# Mutating a minibinder against a RecQ-1-like helix-turn-helix protein

The target is a RecQ-1-like helix-turn-helix domain-containing protein from Bacteroidota, and the sequence used here may be just one domain of it.

Target sequence: MVVKSVANKSLLKVFIIQSIDRKMDLEDIANAKNLDMAELISEIEAIVNSGTKLNIGYYIQNTIEEDKVDEIFDYFKEEAKTESIEEAMDYLGEEDFTEEEIRLIRIQFISEIGN

Starting binder, 94 residues long: SIEEEAAALVAEFDRVLERLTALLRRGDPDDLRRMKELLKQLGRIRVEYKHLLDETGDEEVRREMKALLRRMVRQDKEARAEYRAIKRAAKAAQ

Predicted complex (target, then binder):
Amino acid sequence: MVVKSVANKSLLKVFIIQSIDRKMDLEDIANAKNLDMAELISEIEAIVNSGTKLNIGYYIQNTIEEDKVDEIFDYFKEEAKTESIEEAMDYLGEEDFTEEEIRLIRIQFISEIGN
Amino acid sequence: SIEEEAAALVAEFDRVLERLTALLRRGDPDDLRRMKELLKQLGRIRVEYKHLLDETGDEEVRREMKALLRRMVRQDKEARAEYRAIKRAAKAAQ
Repeated sequence: MVVKSVANKSLLKVFIIQSIDRKMDLEDIANAKNLDMAELISEIEAIVNSGTKLNIGYYIQNTIEEDKVDEIFDYFKEEAKTESIEEAMDYLGEEDFTEEEIRLIRIQFISEIGN
Repeated sequence: SIEEEAAALVAEFDRVLERLTALLRRGDPDDLRRMKELLKQLGRIRVEYKHLLDETGDEEVRREMKALLRRMVRQDKEARAEYRAIKRAAKAAQ
């Protein structure tokens, strides 16, 4: 039971990494593994937080307006005291920014600062 | 007191917004950096205000603070949209 669960998790991680390397649309990645976007984003966060660098910039630039991308990046670079999504939402304003947008940019930001 | 601190933050927000609004009304691309700095100040003030709101136990005071916070969030969104428009127009002129 536990061993099978660990093997499935490793296969999911490999699939996600390979799919992002091929610039596959994140919605398509989520659908392929029967995940919703929040679940997929959580898996990507876990991969990045473990030290694996992932570049989802192709998805971000096609999905989020450039001005908003710049503003969220600027927040994490210059204003953030923590990586908290709640603090980011408070600063940026929930009427203009979604949690999903902020989480996606945070993933890219974390991957880039490892450089 | 929390109420005095909250009132001071709203007053500071309003002063910064007034300065930002004056720059936005002019629409001069040379002011884009100053506009951005004022937008950052607005964000910092709102975060500090939210922290006070989270520490407030009196339900009537919390209700009043939430209403003011929603107003500040809306004003920030509107100012930011104007800033983006000026920035885009300046970029297009290059």

The site is strongly acidic. Its helices and loops carry many carboxylates, from the target's Glu65 to Asp96, with Tyr91, Leu92 and Phe97 offering some nonpolar surface. The binder meets it with helices 2 and 3, largely through lysines and arginines.

All structures and outcomes here are computed, and none has been measured. Each variant is built from, and compared with, the best design so far, called the current lead.

## R44I/K77Y

The binder's Arg44, on helix 2, forms a salt bridge with target Glu79, while Lys77 on helix 3 rests against target Glu95. Replacing them with isoleucine and tyrosine is predicted to weaken binding sharply.

No reliable binding pose emerges. Losing positive charge opposite an acidic surface is a plausible cause, but neither mutation can be singled out.

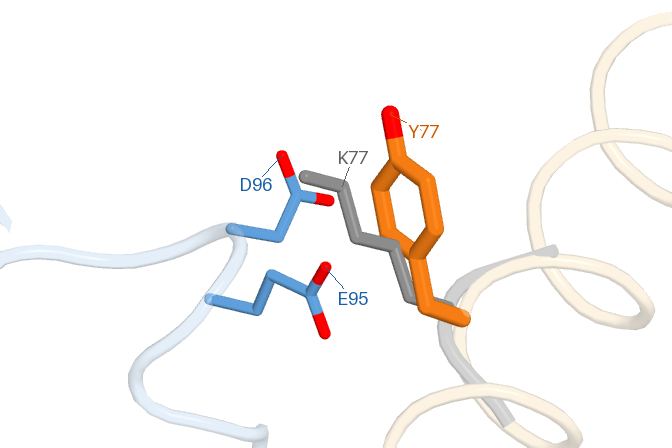
K77Y beside target Glu95 and Asp96, with the old side chain in gray, the new one in orange and target residues in blue, as in every close-up. Here and below, any dashes link polar atoms that lie close in one sampled model; the discussion ignores those that don't recur across predictions.

## K40R/R88E

Binder Lys40, on helix 2, pairs with target Glu78, and Arg88 on helix 3 bridges target Glu65 and Asp67. With arginine at 40 and glutamate at 88, computed binding goes down steeply.

The complex cannot be modelled with confidence. K40R keeps its charge, so suspicion falls more on R88E, which would put an acid among acids.

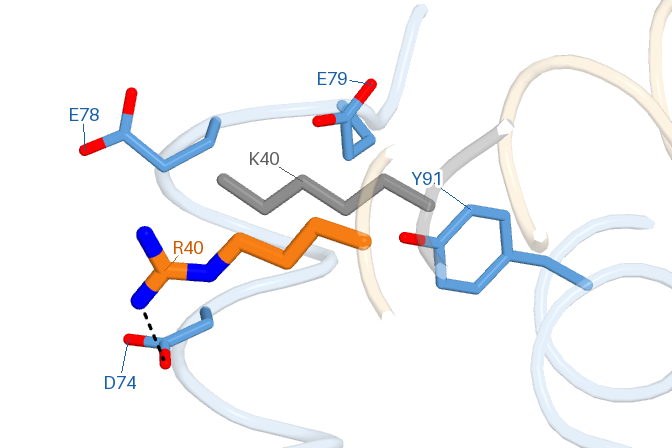
K40R with target Asp74, Glu78, Glu79 and Tyr91.

## V73G/A81Q

On helix 3 of the binder, Val73 packs against target Glu95, and Ala81 makes no lasting contact. The variant with glycine and glutamine here is predicted to bind more tightly and becomes the current lead.

Gly73 only grazes Glu95, and Gln81 finds no steady partner, so new contacts do not explain the gain. Removing the valine may let helix 3 settle more comfortably against the target's loop.

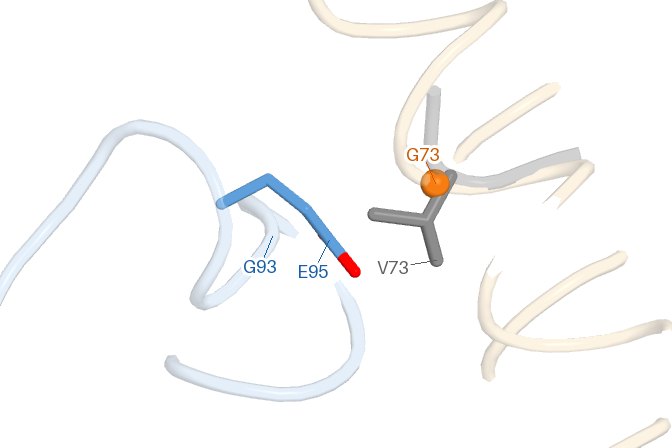
V73G next to target Gly93 and Glu95.

## R44M/G73L

Methionine replaces the binder's Arg44, the partner of target Glu79, and leucine replaces Gly73, which just brushes target Glu95. The modelled interface deteriorates badly.

Met44 hardly reaches target Tyr91, and binder Lys40 picks up Glu79. Leu73 packs on target Gly93, while binder Lys50 loses its packing against target Asp90. Bulk at 73 may shift the binder, though the missing arginine could also matter.

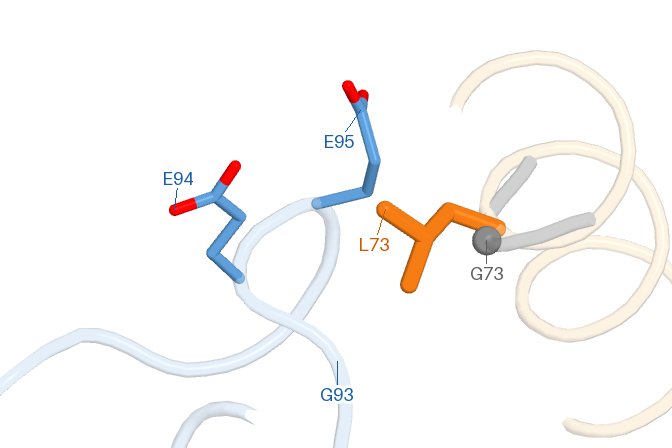
G73L alongside target Gly93, Glu94 and Glu95.

## R46K/L69F/K77A

The binder's Arg46, on helix 2, hydrogen-bonds to the backbone of target Asp90 and Tyr91. On helix 3, Leu69 has no steady partner, and Lys77 now lies against target Glu95 and Asp96, bonding to the Glu95 backbone. Changing them to lysine, phenylalanine and alanine is predicted to strengthen binding, and all three mutations join V73G/A81Q in the current lead.

Lys46 keeps the bond to Tyr91, Phe69 packs on Asp90, and binder Val47 gains contact with target Glu87. Ala77 scarcely meets Glu95. The larger ring at 69 may fill space that leucine left open, but the credit belongs to the set.

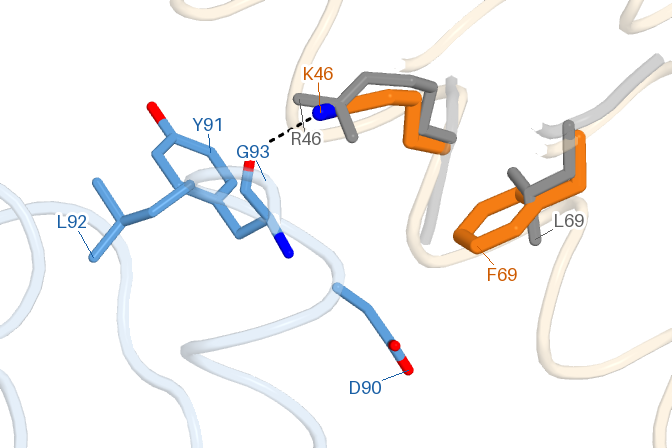
R46K and L69F with target Asp90, Tyr91, Leu92 and Gly93.

## V47I/G73R

Binder Val47, on helix 2, nestles against target Glu87, Asp90 and Tyr91, while Gly73 skims target Glu95. With isoleucine and arginine in their places, the variant ranks far lower.

Ile47 keeps the same partners, and Arg73 forms salt bridges with target Glu94 and Glu95. Other contacts appear too, but binder Phe69 comes away from Asp90. A long side chain at 73 may cost more in fit than it repays in charge pairing.

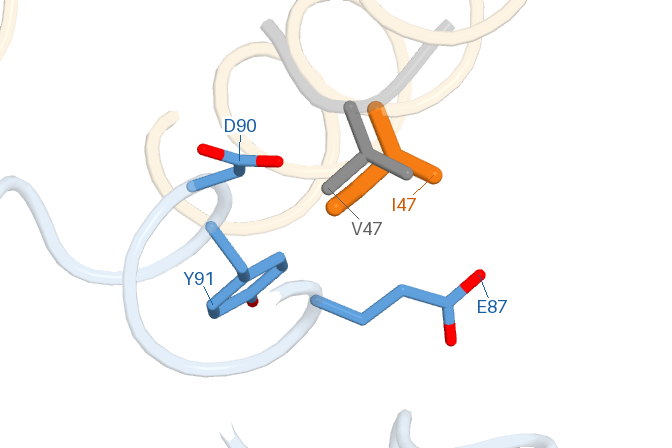
V47I against target Glu87, Asp90 and Tyr91.

## Q81E/R84K

Both positions lie on the binder's helix 3. Gln81 is in faint contact with target Asp96, and Arg84 packs on target Asp67 while bridging Glu71 and Asp96. Switching to glutamate and lysine is predicted to weaken binding greatly.

Lys84 holds Glu71 but loses Asp96, which now has the like-charged Glu81 nearby. Binder Lys87 also lets go of Asp67. Repulsion probably contributes, and lysine may be unable to span the acids that arginine's broad guanidinium group reaches.

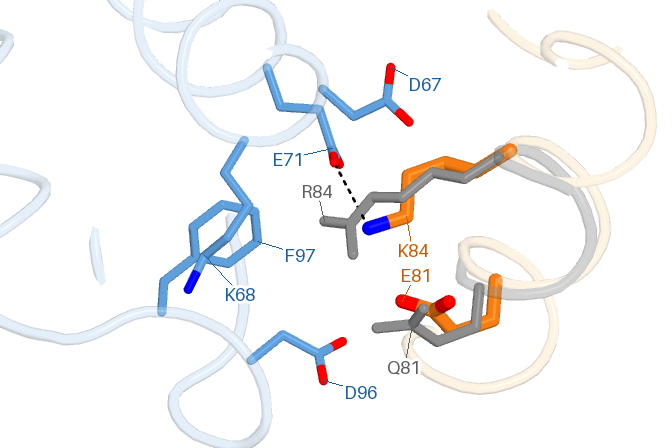
R84K and Q81E among target Asp67, Lys68, Glu71, Asp96 and Phe97.

## F69Y/R84H

The binder's Phe69, which packs on target Asp90, becomes tyrosine, and Arg84, which links target Glu71 and Asp96, becomes histidine. Computed binding falls a long way.

Tyr69 hydrogen-bonds to Asp90 and His84 to Glu71, but the salt bridges at 84 vanish. So do those from binder Lys87 to target Asp67 and from binder Arg88 to target Glu65. Histidine is shorter and mostly neutral, which may unsettle this end of helix 3.

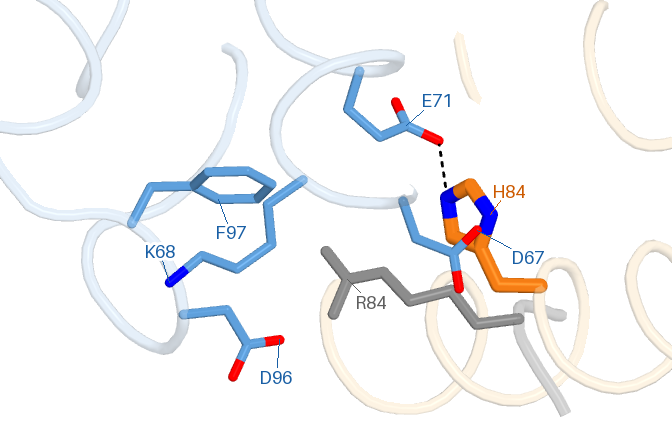
R84H with target Asp67, Lys68, Glu71, Asp96 and Phe97.

## R44H/V47N/D76W

Binder Arg44 pairs with target Glu79, and Val47 sits on target Glu87, Asp90 and Tyr91. Binder Asp76, on helix 3, lightly touches target Tyr91 and Leu92. Histidine, asparagine and tryptophan at these positions give a variant predicted to bind much more weakly.

His44 and Asn47 both hydrogen-bond to Glu79, and Trp76 packs on Tyr91. Binder Lys36 and Lys50 lose their salt bridges to target Asp74 and Glu86. The binder seems to have shifted, perhaps pushed by the bulky tryptophan or drawn by the newly polar position 47.

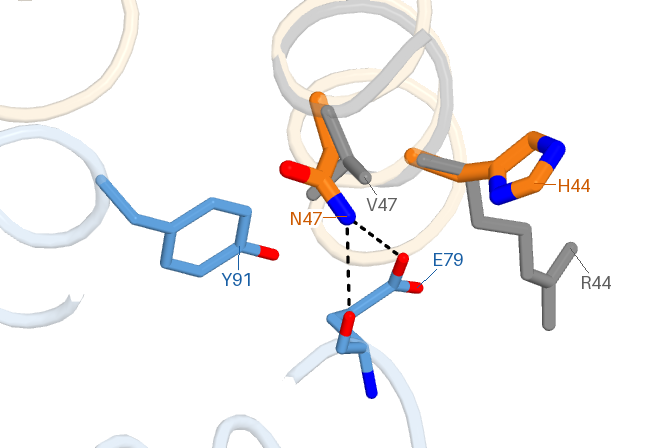
V47N and R44H near target Glu79 and Tyr91, with the old binder superimposed on the new pose.

## K40E/G73D/R84K

Glutamate replaces the binder's Lys40, which pairs with target Glu78, and aspartate replaces Gly73 beside target Glu95. Arg84, the partner of target Glu71 and Asp96, becomes lysine. The modelled interface deteriorates severely.

No dependable pose is found. The added acids would both face target carboxylates, making repulsion a likely factor.

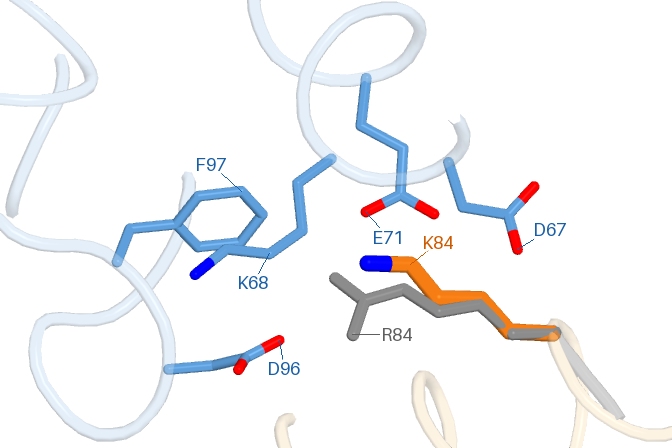
R84K with target Asp67, Lys68, Glu71, Asp96 and Phe97, the variant overlaid on the earlier design's pose.

## R44N/K91N

Asparagine replaces both the binder's Arg44, paired with target Glu79, and its Lys91 on helix 3, by now only loosely touching target Glu66. Computed binding is essentially unchanged, and the current lead stays.

Asn44 hydrogen-bonds to Glu79 and packs on target Tyr91, while binder Lys40 gains a salt bridge to Glu79. Asn91 has no steady contact. The charge at 44 thus looks replaceable in this setting, and position 91 appears to contribute little.

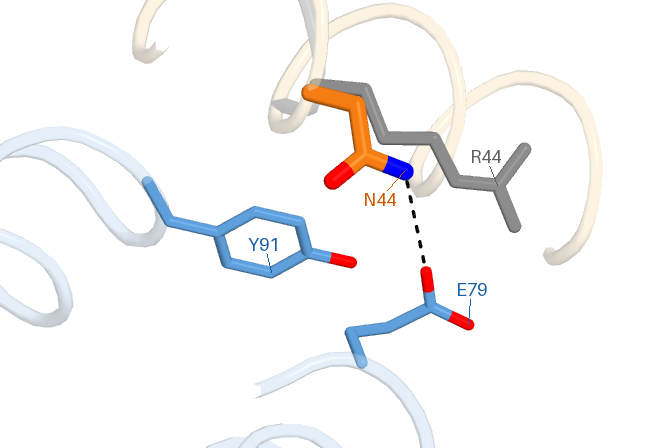
R44N beside target Glu79 and Tyr91.

## R25E/G73I/R88E

Binder Arg25, on helix 1, makes no steady contact with the target. Gly73 grazes target Glu95, and Arg88 bridges target Glu65 and Asp67. With glutamate, isoleucine and glutamate respectively, the variant ranks lower.

Glu25 has no partner either, Ile73 just brushes target Glu94 and Glu95, and Glu88 sits near the like-charged Asp67. Binder Phe69 again loses target Asp90. Repulsion at 88 and crowding at 73 could both contribute.

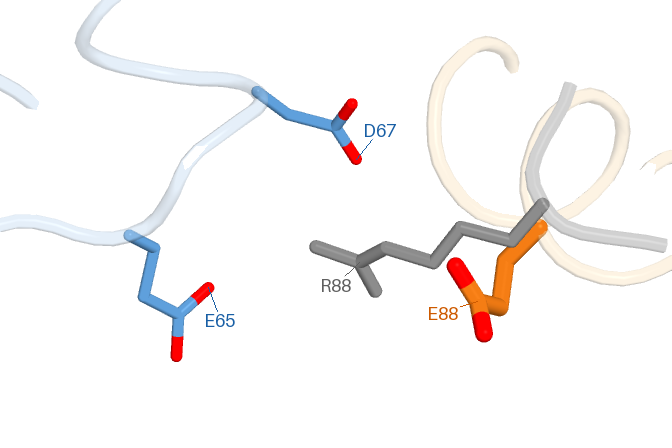
R88E facing target Glu65 and Asp67.

## K40I/R84H

Isoleucine takes over from binder Lys40, the partner of target Glu78, and histidine from Arg84, the partner of target Glu71 and Asp96. The pair is predicted to weaken binding substantially.

Ile40 makes only glancing contact with target Glu79 and Tyr91. His84 hydrogen-bonds to Glu71, and binder Lys87 and Arg88 lose target Asp67 and Glu65 respectively. The same losses accompanied F69Y/R84H, suggesting that Arg84 helps hold its neighbours in place.

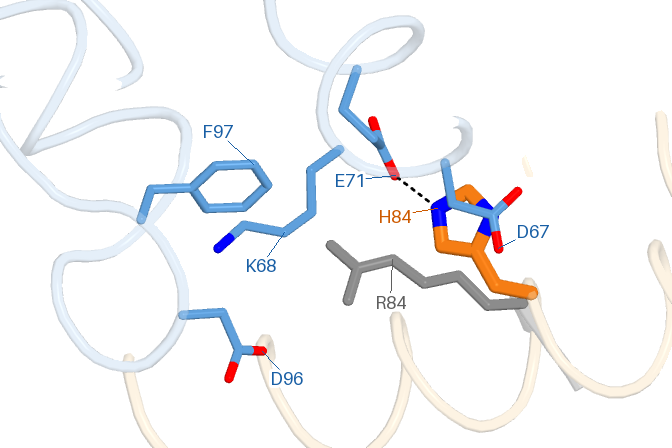
R84H amid target Asp67, Lys68, Glu71, Asp96 and Phe97.

## K46Q/R74N/K87H

The binder's Lys46 bonds to the backbone of target Tyr91. On helix 3, Arg74 skims target Glu95 and Lys87 pairs with target Asp67. When they become glutamine, asparagine and histidine, computed binding drops heavily.

The binder's placement is too uncertain to read contacts from. Each mutation removes positive charge, which probably reduces attraction to the site.

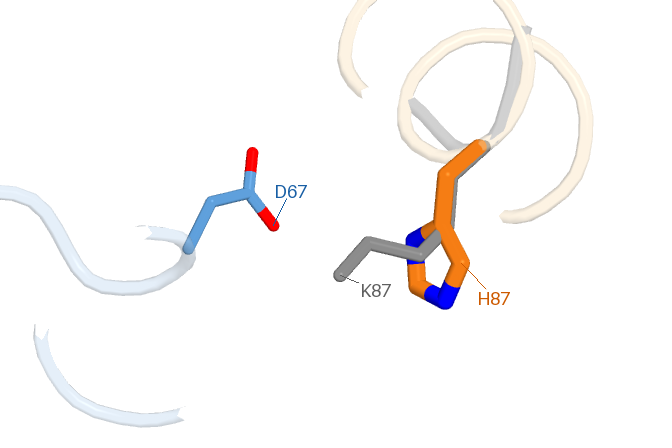
K87H near target Asp67, with the variant placed on the earlier design's pose.

## K40E/R44V/F69W

Binder Lys40 and Arg44 pair with target Glu78 and Glu79, and Phe69 rests on target Asp90. The variant carrying glutamate, valine and tryptophan is predicted to bind far more weakly.

It has no trustworthy pose. Glu40 would confront Glu78, and valine cannot hydrogen-bond to Glu79 as asparagine does. The tryptophan's own effect is unknown.

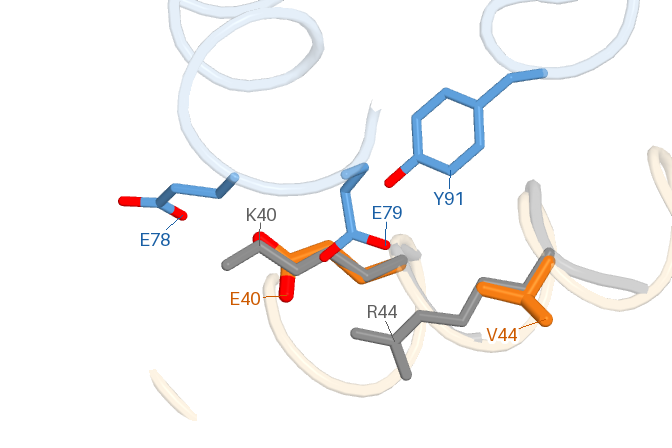
K40E and R44V with target Glu78, Glu79 and Tyr91, the variant superimposed on the earlier design's pose.

## K50M/R80D

On the binder's helix 2, Lys50 pairs with target Glu86 and packs on Asp90. On helix 3, Arg80 lies against target Phe97 and forms a salt bridge with Glu71. Methionine at 50 with aspartate at 80 ranks much lower.

No convincing complex forms in the model. Methionine cannot pair with Glu86, and aspartate would likely repel Glu71 while offering little surface to Phe97.

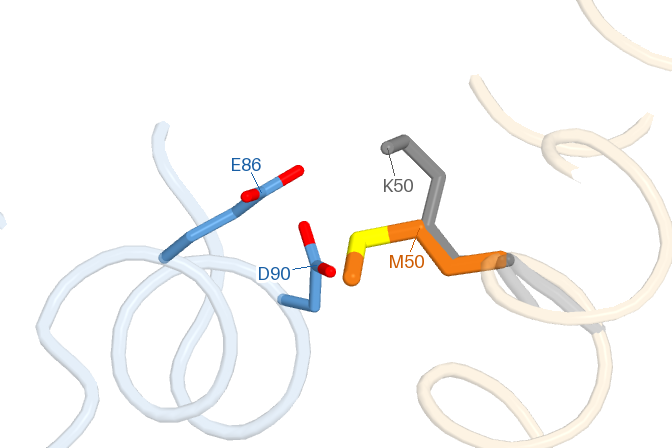
K50M by target Glu86 and Asp90, with the variant overlaid on the earlier design's pose.

## K36L/R80L/Y83A

Leucine replaces binder Lys36, which reaches from helix 2 to target Asp74, and Arg80, which contacts target Glu71 and Phe97. Binder Tyr83, on helix 3 and barely meeting Glu71, becomes alanine. The modelled interface deteriorates drastically.

Again the pose is unresolved. Leucine might still pack at 80, but it cannot pair with an acid at either position, which may explain the loss.

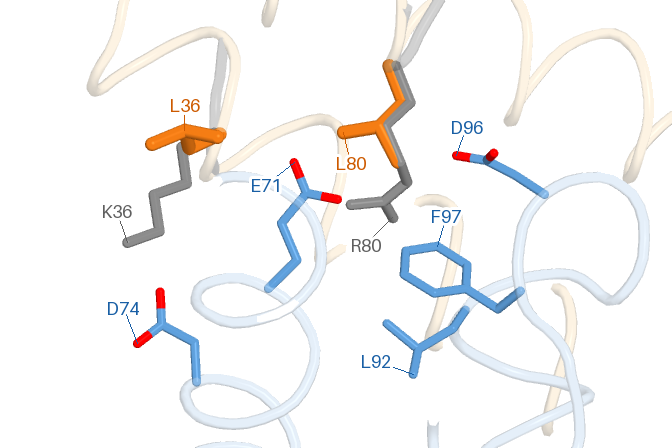
R80L and K36L with target Glu71, Asp74, Leu92, Asp96 and Phe97, the variant set on the earlier design's pose.

## The resulting design

The best design overall carries R46K/L69F/V73G/K77A/A81Q. It is predicted to bind far more tightly than the starting binder, and its interface is modelled with confidence.

Final sequence: SIEEEAAALVAEFDRVLERLTALLRRGDPDDLRRMKELLKQLGRIKVEYKHLLDETGDEEVRREMKALFRRMGRQDAEARQEYRAIKRAAKAAQ

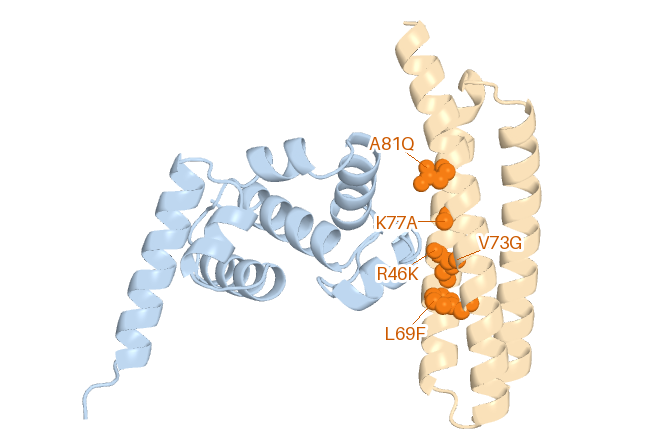
The final complex, with the target in pale blue, the binder in pale orange and side chains that differ from the start as orange spheres.

## What this target wants from a binder

The predictions favor long, positively charged side chains facing the target's acids. On helix 2, binder Lys36, Lys40, Arg44 and Lys50 meet target Asp74, Glu78, Glu79 and Glu86. On helix 3, binder Arg80 and Arg84 share target Glu71, with Arg84 also reaching Asp96, while Lys87 and Arg88 engage target Asp67 and Glu65. Arginine looks preferable to lysine or histidine at 84, whereas asparagine appears tolerable at 44 and 91.

Around target Asp90 and Tyr91, the models favor close packing from binder Val47 and Phe69, plus a backbone hydrogen bond from Lys46. Opposite the target's Glu95 loop, they favor small binder residues, Gly73 and Ala77.

They disfavor new acids facing the site, bulk at 73 even when it adds salt bridges, and swapping the charged anchors for nonpolar residues. Because every variant combines mutations, these preferences for individual positions remain inferences.